# A nanobody against a bacterial Fido domain-containing protein

Target, a Fido domain-containing protein: MSPKFLSLDDILFIHGEEIITAGGEPNIRDMEGIKACIESPKTTFDGVYLLDLYGMAAAYVSCFVFRHPFIDGNKRTALASCLTFLYLNGFEVNEEHEEELADLVVDLVTKKIDTDFLSDFLRTRSSPIS

Starting nanobody (both chains are numbered sequentially): QVQLVETGGGLVQAGGSLRLSCAASGSIFIVGFMGWFRQAPGKEREFVATILRRNGNTYYADSVKGRFTISRDNGKNMVYLQMHSLKPEDTAIYYCAAGVGGEVDDEEDYDYWGQGTQVTVSS

Predicted structure:
């Protein structure tokens, strides 16, 4: 049961849509940084994934917010990538927690929480897509 | 940018112990795992141990299991390699390394490297 990961094309599409919707500079600051973020959730040992789906989703967020590979839209892309990844894998964050999740992304940027806290939040506030 | 500085290398007799330290600085929040590789003279660099930044889980090469322990102190941005029951074949330059994601025992998935510290185990 292999996770469905976001491709480079997926990330660039998500970022582009966030820039179109909310504005900002569309240019990429660090393409190698985007590629590193694509690999972040795929951490393995002996070919076995070491993060669960929620750890993988949180890894996308941490990478985009701290590596900051886009000129603008890194937080928006982080949140959208997290939600898209979970959706592709059959899960969604419960609607009553979506605003809190957006606030937690800001809290991660300001280091009020860590990636493990975000992962646990996602794990306990997500439900299977019916 | 992540900078890594190793300390603690030296000469030790077979059966002895040594503790290596790695201080990390810079953009450390992007790091997913930190670990140790070693390179003996005339040999390829090989994986020793790694620790995940996220949850502290540890992974070891078979050749060091039960003898080496990797640990961390995130408050000081430090990673340690405690080595026990050292053998002459453990003689190598030990490198601290850090990666964002990928296979934790594959050196190609480590983006940042220290300068290395020499460990010499005499017979």
């Amino acid at each position: 049961m292999s996770p469905k990961f976001l491709s480079l094309d997926d990330i660039l599409f998500i970022h582009g849509e966030e820039i179109i919707t909310a504005g900002g500079e569309p240019n990429i600051r660090d393409m190698e940084g985007i590629k590193a973020c694509i690999e972040s959730p795929k951490t393995t040992f002996d070919g076995v994934y070491l993060l669960d789906l929620y750890g993988m989703a949180a890894a996308y967020v941490s990478c985009f917010v701290f590596r900051h590979p886009f000129i603008d839209g890194n937080k928006r892309t982080a949140l959208a990538s997290c939600l898209t990844f979970l959706y592709l894998n059959g899960f969604e964050v419960n609607e009553e927690h979506e605003e809190e999740l957006a606030d937690l992304v800001v809290d991660l940027v300001t280091k009020k929480i860590d990636t493990d806290f975000l992962s646990d939040f996602l794990r306990t506030r997500s439900s299977p897509i019916s | 940018q992540v900078q890594l500085v190793e300390t603690g290398g030296g000469l030790v007799q077979a059966g002895g112990s040594l503790r290596l330290s790695c201080a990390a600085s810079g953009s450390i929040f992007i790091v997913g795992f930190m670990g140790w590789f070693r390179q003996a003279p005339g040999k390829e660099r090989e994986f020793v141990a790694t620790i995940l930044r996220r949850n502290g889980n540890t992974y070891y090469a078979d050749s060091v299991k039960g003898r080496f322990t990797i640990s961390r102190d995130n408050g000081k941005n430090m990673v340690y390699l405690q080595m026990h029951s050292l053998k002459p074949e453990d003689t190598a330059i030990y490198y601290c390394a850090a990666g964002v994601g990928g296979e934790v025992d594959d050196e190609e998935d480590y983006d940042y490297w220290g300068q290395g510290t020499q460990v010499t185990v005499s017979s």

Every structure and outcome here is computed, and none comes from a binding experiment.

## CDR3 and CDR2 contacts

Problem: The binder's Val104, in CDR3, makes a backbone hydrogen bond with target Thr44 and rests against Phe45 and Leu50. What does phenylalanine in its place do?

Solution: The modelled interaction gets weaker, and the starting nanobody remains the working design. The variant has no reliable pose, so contacts cannot explain the loss, though the ring may be too bulky.

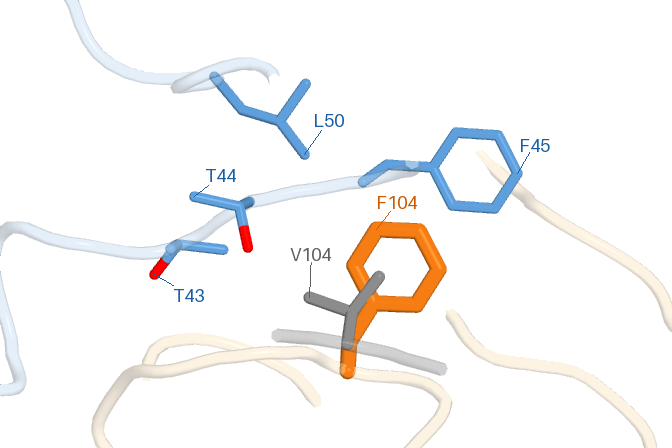
Phenylalanine in place of Val104 near target Thr44, Phe45 and Leu50, with the old side chain gray, the new one orange and target residues blue. These views use one predicted model apiece and draw its polar contacts as dashes; the text follows the consensus of the predictions, so the two can differ.

Problem: In CDR2, Arg54 forms a salt bridge with target Asp116 and a hydrogen bond with Ser119, close to the like-charged Arg123. How does methionine fare here?

Solution: Predicted affinity increases greatly, and this becomes the working design. Met54 lies against target Leu51, Gly55, Thr115 and Asp116. Nonpolar packing and relief from charge repulsion probably outweigh the lost polar bonds.

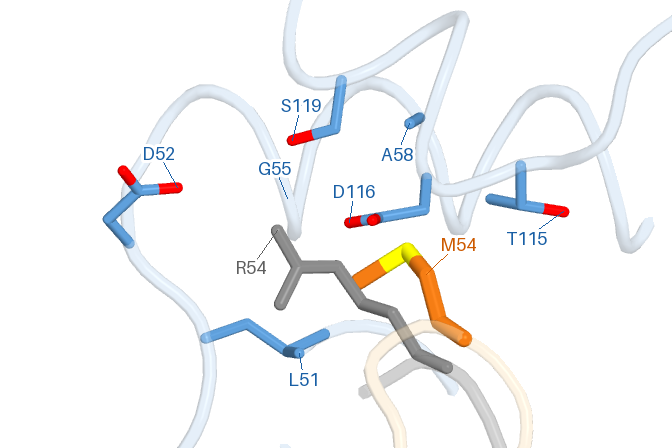
Methionine in place of Arg54, with target Leu51, Gly55, Thr115 and Asp116.

## CDR1 and the surroundings of the target's Phe45 loop

Problem: Phe29 in CDR1 touches target Phe66 and Lys111, while Asp105 in CDR3 touches Phe45 near the negative Asp46. What follows from serine in place of both?

Solution: The variant is predicted to bind more tightly, and both serines are kept. Ser29 retains only Phe66, Ser105 retains Phe45, and binder Glu103 stops packing against Thr44. Removing a negative charge near Asp46 may help, but neither substitution is isolated.

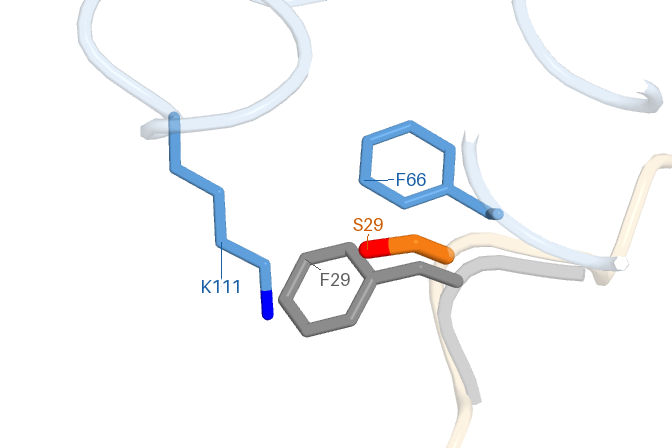
Serine in place of Phe29, with target Phe66 and Lys111.

Problem: Asp109 in CDR3 has no lasting contact with the target. Does tyrosine in its place matter?

Solution: Predicted affinity is about the same, so Asp109 stays. Tyrosine makes no stable contact either, suggesting this position lies outside the interface.

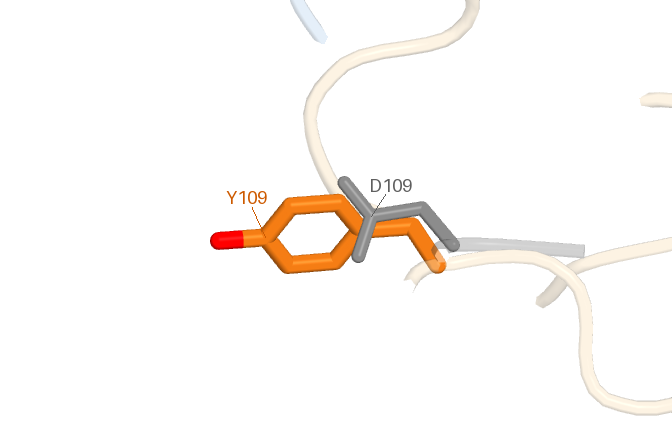
Tyrosine in place of Asp109, with no target residue close enough to draw.

Problem: The binder's Asn55 grazes target Leu50, Leu51 and Asp116, and Tyr59 rests on Phe45 and Leu50. Glu103 touches Phe45 and hydrogen-bonds to Thr44 and the backbone of Asp46 and Gly47. What about arginine in place of Asn55, alanine in place of Tyr59 and leucine in place of Glu103?

Solution: The modelled interaction gets much weaker, and all three are dropped. Arg55 bonds to target Asp116 and Asp120 but approaches the positive Arg123. Ala59 loses Leu50, Leu103 loses the hydrogen bonds, and binder Met54 loses some packing. These losses probably outweigh the gains, which include new contacts from binder Leu52 and Asn57.

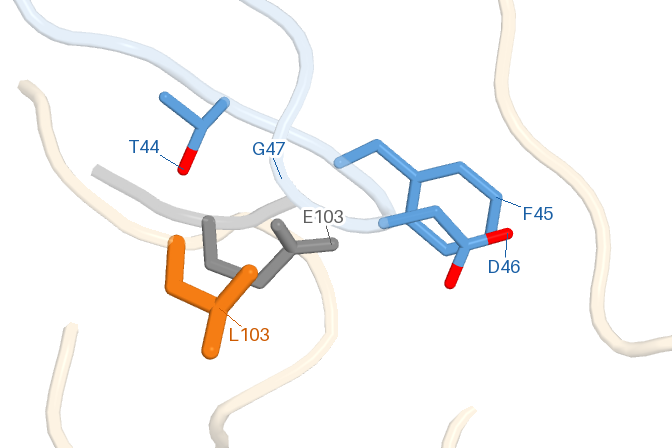
Leucine in place of Glu103, with target Thr44, Phe45, Asp46 and Gly47.

Problem: Ser29 touches target Phe66, Glu103 bonds to the loop from Thr44 to Gly47, and Glu107 in CDR3 has no steady partner. What comes of aspartate in place of Ser29, arginine in place of Glu103 and proline in place of Glu107?

Solution: Predicted affinity increases, and all three enter the working design. Asp29 adds a salt bridge with target Lys111, Arg103 only brushes Thr44, and Pro107 has no steady contact. The bridge is a plausible contributor, although a combined result can hide a costly substitution.

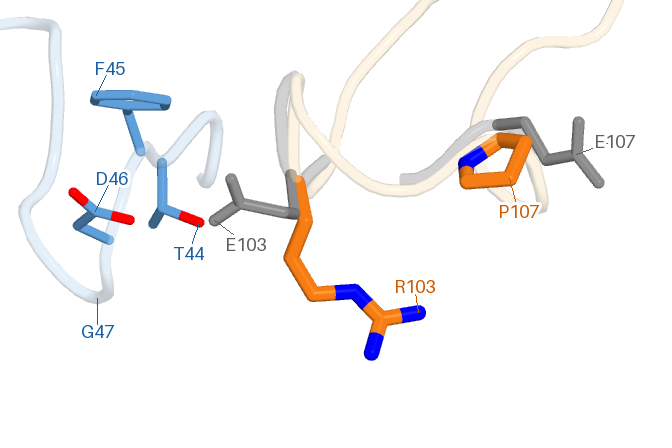
Arginine in place of Glu103 and proline in place of Glu107, with target Thr44 through Gly47.

## Positions facing the target's helices

Problem: Met54 now contacts target Leu51, Gly55, Ala59, Thr115 and Asp116. What is the effect of serine in its place?

Solution: This variant is predicted to bind more weakly, so methionine stays. Ser54 reaches only Thr115, and is probably too short and polar to cover the patch.

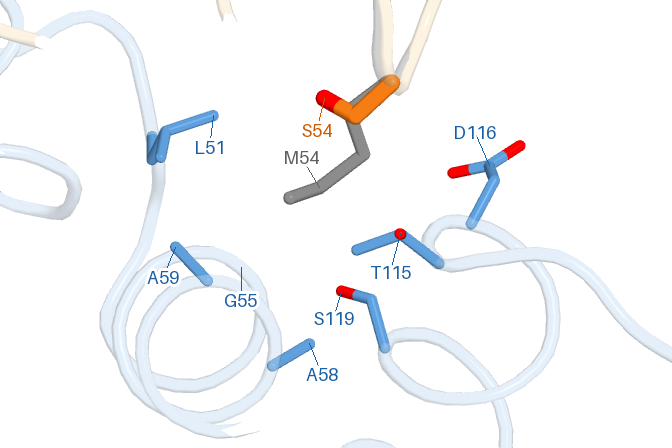
Serine in place of Met54, with target Leu51, Gly55, Ala59, Thr115 and Asp116.

Problem: Ile30 in CDR1 leans on target Phe66 and Arg67. How does aspartate compare?

Solution: The modelled interaction holds roughly steady, and Ile30 is retained. Asp30 gives up Phe66 but forms a salt bridge with Arg67, apparently an even trade.

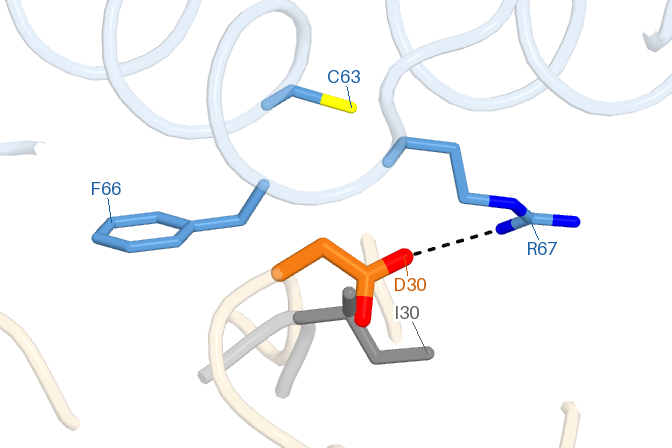
Aspartate in place of Ile30, with target Phe66 and Arg67.

Problem: Gly102 in CDR3 pairs its backbone with that of target Thr44. What happens with leucine in its place?

Solution: Predicted affinity decreases sharply, and glycine stays. Leu102 keeps the hydrogen bond and adds contact with target Glu39, so the contacts do not explain the drop. The loop may need glycine's small size or backbone freedom.

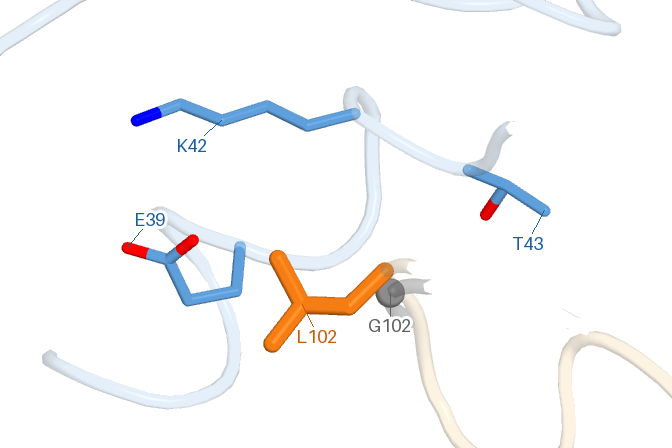
Leucine in place of Gly102, with target Glu39, Lys42 and Thr43.

Problem: The binder's Leu52 touches target Leu50, Tyr59 touches Phe45 and Leu50, and Val100 touches Ala36 and Ser40. What of valine in place of Leu52, arginine in place of Tyr59 and phenylalanine in place of Val100?

Solution: Little changes in predicted affinity, and none is adopted. Val52 and Arg59 preserve the old contacts, Phe100 exchanges Ser40 for Arg67, and binder Asn55 gains a hydrogen bond to Leu50's backbone. Arginine's long hydrocarbon stem may stand in for the ring, though opposing effects could also cancel.

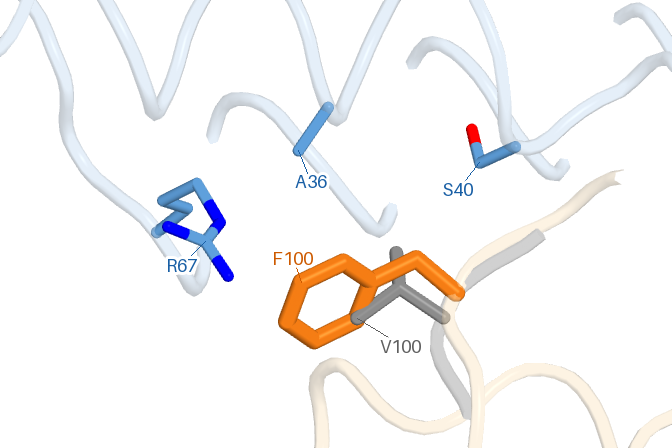
Phenylalanine in place of Val100, with target Ala36, Ser40 and Arg67.

## CDR3 beside the target's Thr44 and Phe45

Problem: The binder's Arg103 makes only glancing contact with target Thr44. What does glutamate in its place do?

Solution: The modelled interaction gets stronger, and glutamate rejoins the working design. Glu103 again touches Phe45 and hydrogen-bonds to Thr44 and the backbone of Asp46 and Gly47. A carboxylate can accept bonds from backbone amides, which seems to outweigh repulsion from Asp46. The earlier gain therefore probably came from Asp29, Pro107 or both.

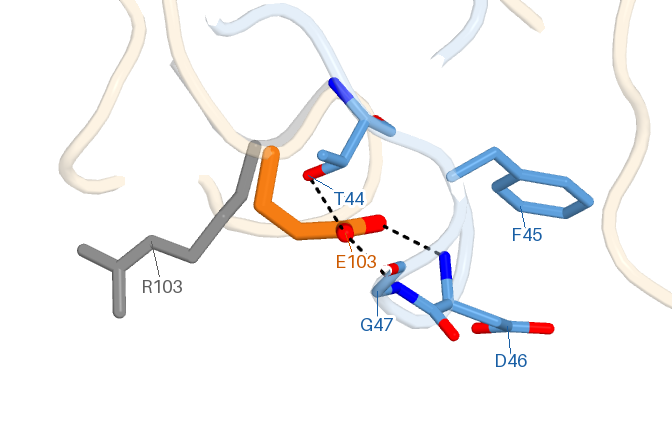
Glutamate in place of Arg103, with target Thr44, Phe45, Asp46 and Gly47.

Problem: The binder's Ser105 sits against target Phe45. Does threonine in its place make a difference?

Solution: The variant is predicted to bind about as tightly, so serine stays. Thr105 keeps Phe45, while binder Glu103 gains packing on Thr44 and Val104 loses Leu50, shifts that may offset each other.

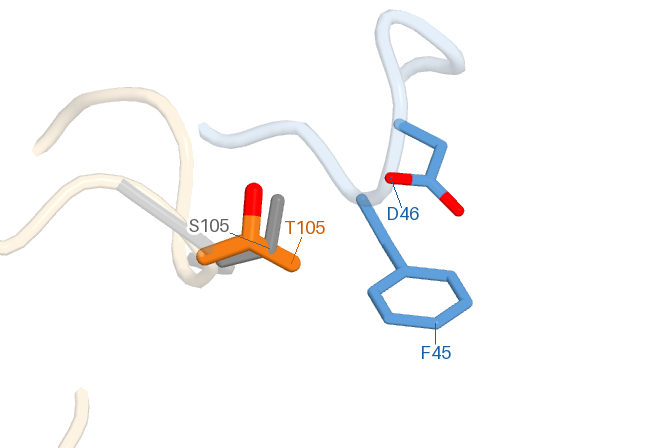
Threonine in place of Ser105, with target Phe45 and Asp46.

Problem: And what about alanine in place of Ser105, at the same contact with target Phe45?

Solution: Predicted affinity is essentially unchanged, and serine again stays. Ala105 still touches Phe45, so the hydroxyl appears dispensable.

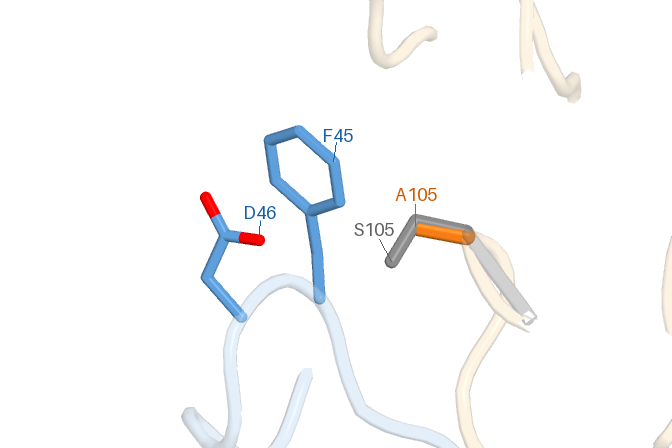
Alanine in place of Ser105, with target Phe45 and Asp46.

## The target's Phe66 face and other CDR contacts

Problem: The binder's Asp29 touches target Phe66 and bridges to Lys111, Ile30 contacts Phe66 and Arg67, and Asn55 skims Leu51 and Asp116. How do glutamine in place of Asp29, tyrosine in place of Ile30 and serine in place of Asn55 fare?

Solution: Predicted affinity decreases, leaving the working design as it is. Gln29 touches both partners without a salt bridge, Tyr30 adds target Cys63, Ser55 loses contact, and binder Gly102 gains a backbone bond with Lys42. The missing bridge may be the cost, but it is not tested alone.

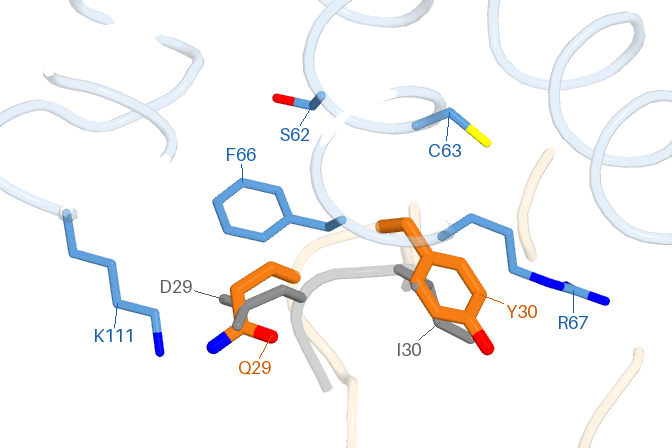
Tyrosine in place of Ile30 and glutamine in place of Asp29, with target Cys63, Phe66, Arg67 and Lys111.

Problem: The binder's Tyr59 covers target Phe45 and Leu50, Val100 meets Ala36 and Ser40, and Gly102 bonds to Thr44. What results from leucine in place of Tyr59, histidine in place of Val100 and serine in place of Gly102?

Solution: The variant is predicted to bind far more weakly and is set aside. Leu59 and Ser102 keep the old contacts, while His100 trades Ser40 for a hydrogen bond to Arg67. Losing glycine is a suspect, given the result with Leu102, but the other substitutions may contribute.

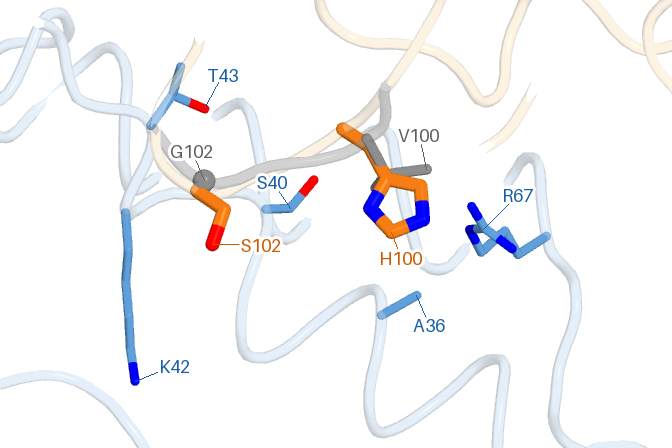
Histidine in place of Val100 and serine in place of Gly102, with target Ala36, Ser40, Thr43 and Arg67.

Problem: The binder's Asp29 pairs with target Lys111, Met54 covers the patch around Gly55, and Glu103 bonds to the Thr44 loop. What about serine in place of both Asp29 and Met54, with lysine in place of Glu103?

Solution: The modelled interaction gets far weaker, and none is kept. Ser29 holds only Phe66, Ser54 just grazes Leu51 and Asp116, and Lys103 scarcely reaches Thr44. Losing a salt bridge, nonpolar packing and hydrogen bonds together probably compounds the cost.

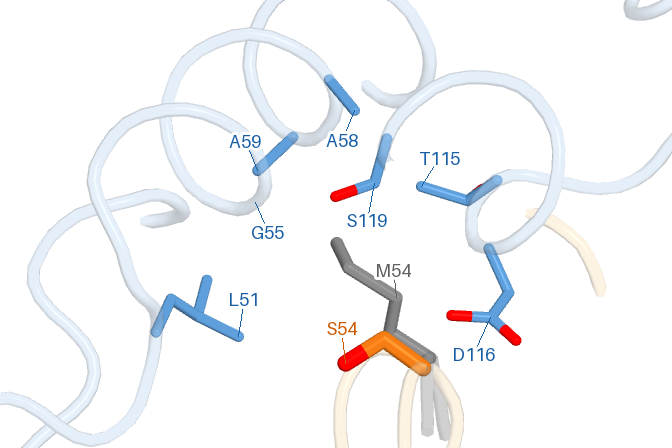
Serine in place of Met54, with target Leu51, Gly55, Thr115 and Asp116.

Problem: The binder's Ile30 rests on target Phe66 and Arg67. What does serine in its place do?

Solution: Predicted affinity stays about level, and isoleucine remains. Ser30 touches only Arg67. With no salt bridge to compensate, this suggests that the Phe66 contact from this position adds little.

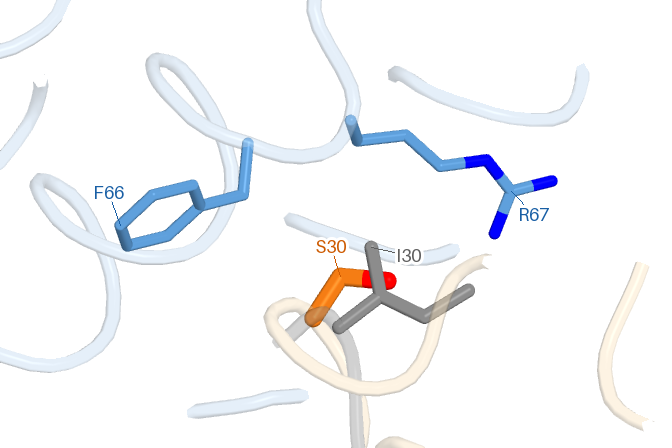
Serine in place of Ile30, with target Phe66 and Arg67.

## The whole interface

The best design carries Asp29, Met54, Ser105 and Pro107, and is predicted to bind far more tightly than the starting nanobody.

Final sequence: QVQLVETGGGLVQAGGSLRLSCAASGSIDIVGFMGWFRQAPGKEREFVATILRMNGNTYYADSVKGRFTISRDNGKNMVYLQMHSLKPEDTAIYYCAAGVGGEVSDPEDYDYWGQGTQVTVSS

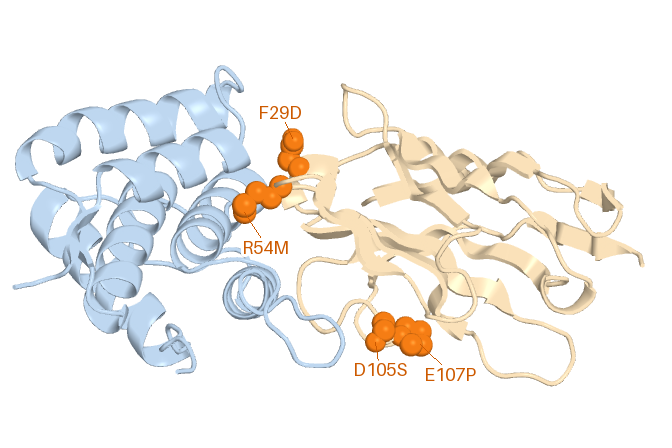
The final complex, target pale blue and binder pale orange, with side chains that differ from the start as orange spheres.

The predictions favor a long nonpolar side chain at binder position 54, with methionine outperforming arginine and serine against target Leu51, Gly55, Ala59 and Thr115. Along the target's Thr44 loop, they favor glycine at 102, glutamate at 103 to accept hydrogen bonds, and compact valine at 104. Binder Phe33, Phe47, Leu52 and Tyr59 supply further packing on that loop.

Aspartate at 29, facing target Lys111, and a small neutral residue at 105 also appear suitable, although their gains come only in combinations, as does any benefit of Pro107. Positions 30 and 109 tolerate the single substitutions tried. The predictions argue against a side chain at 102, a positive charge at 54 or 103, and a bulky ring at 104.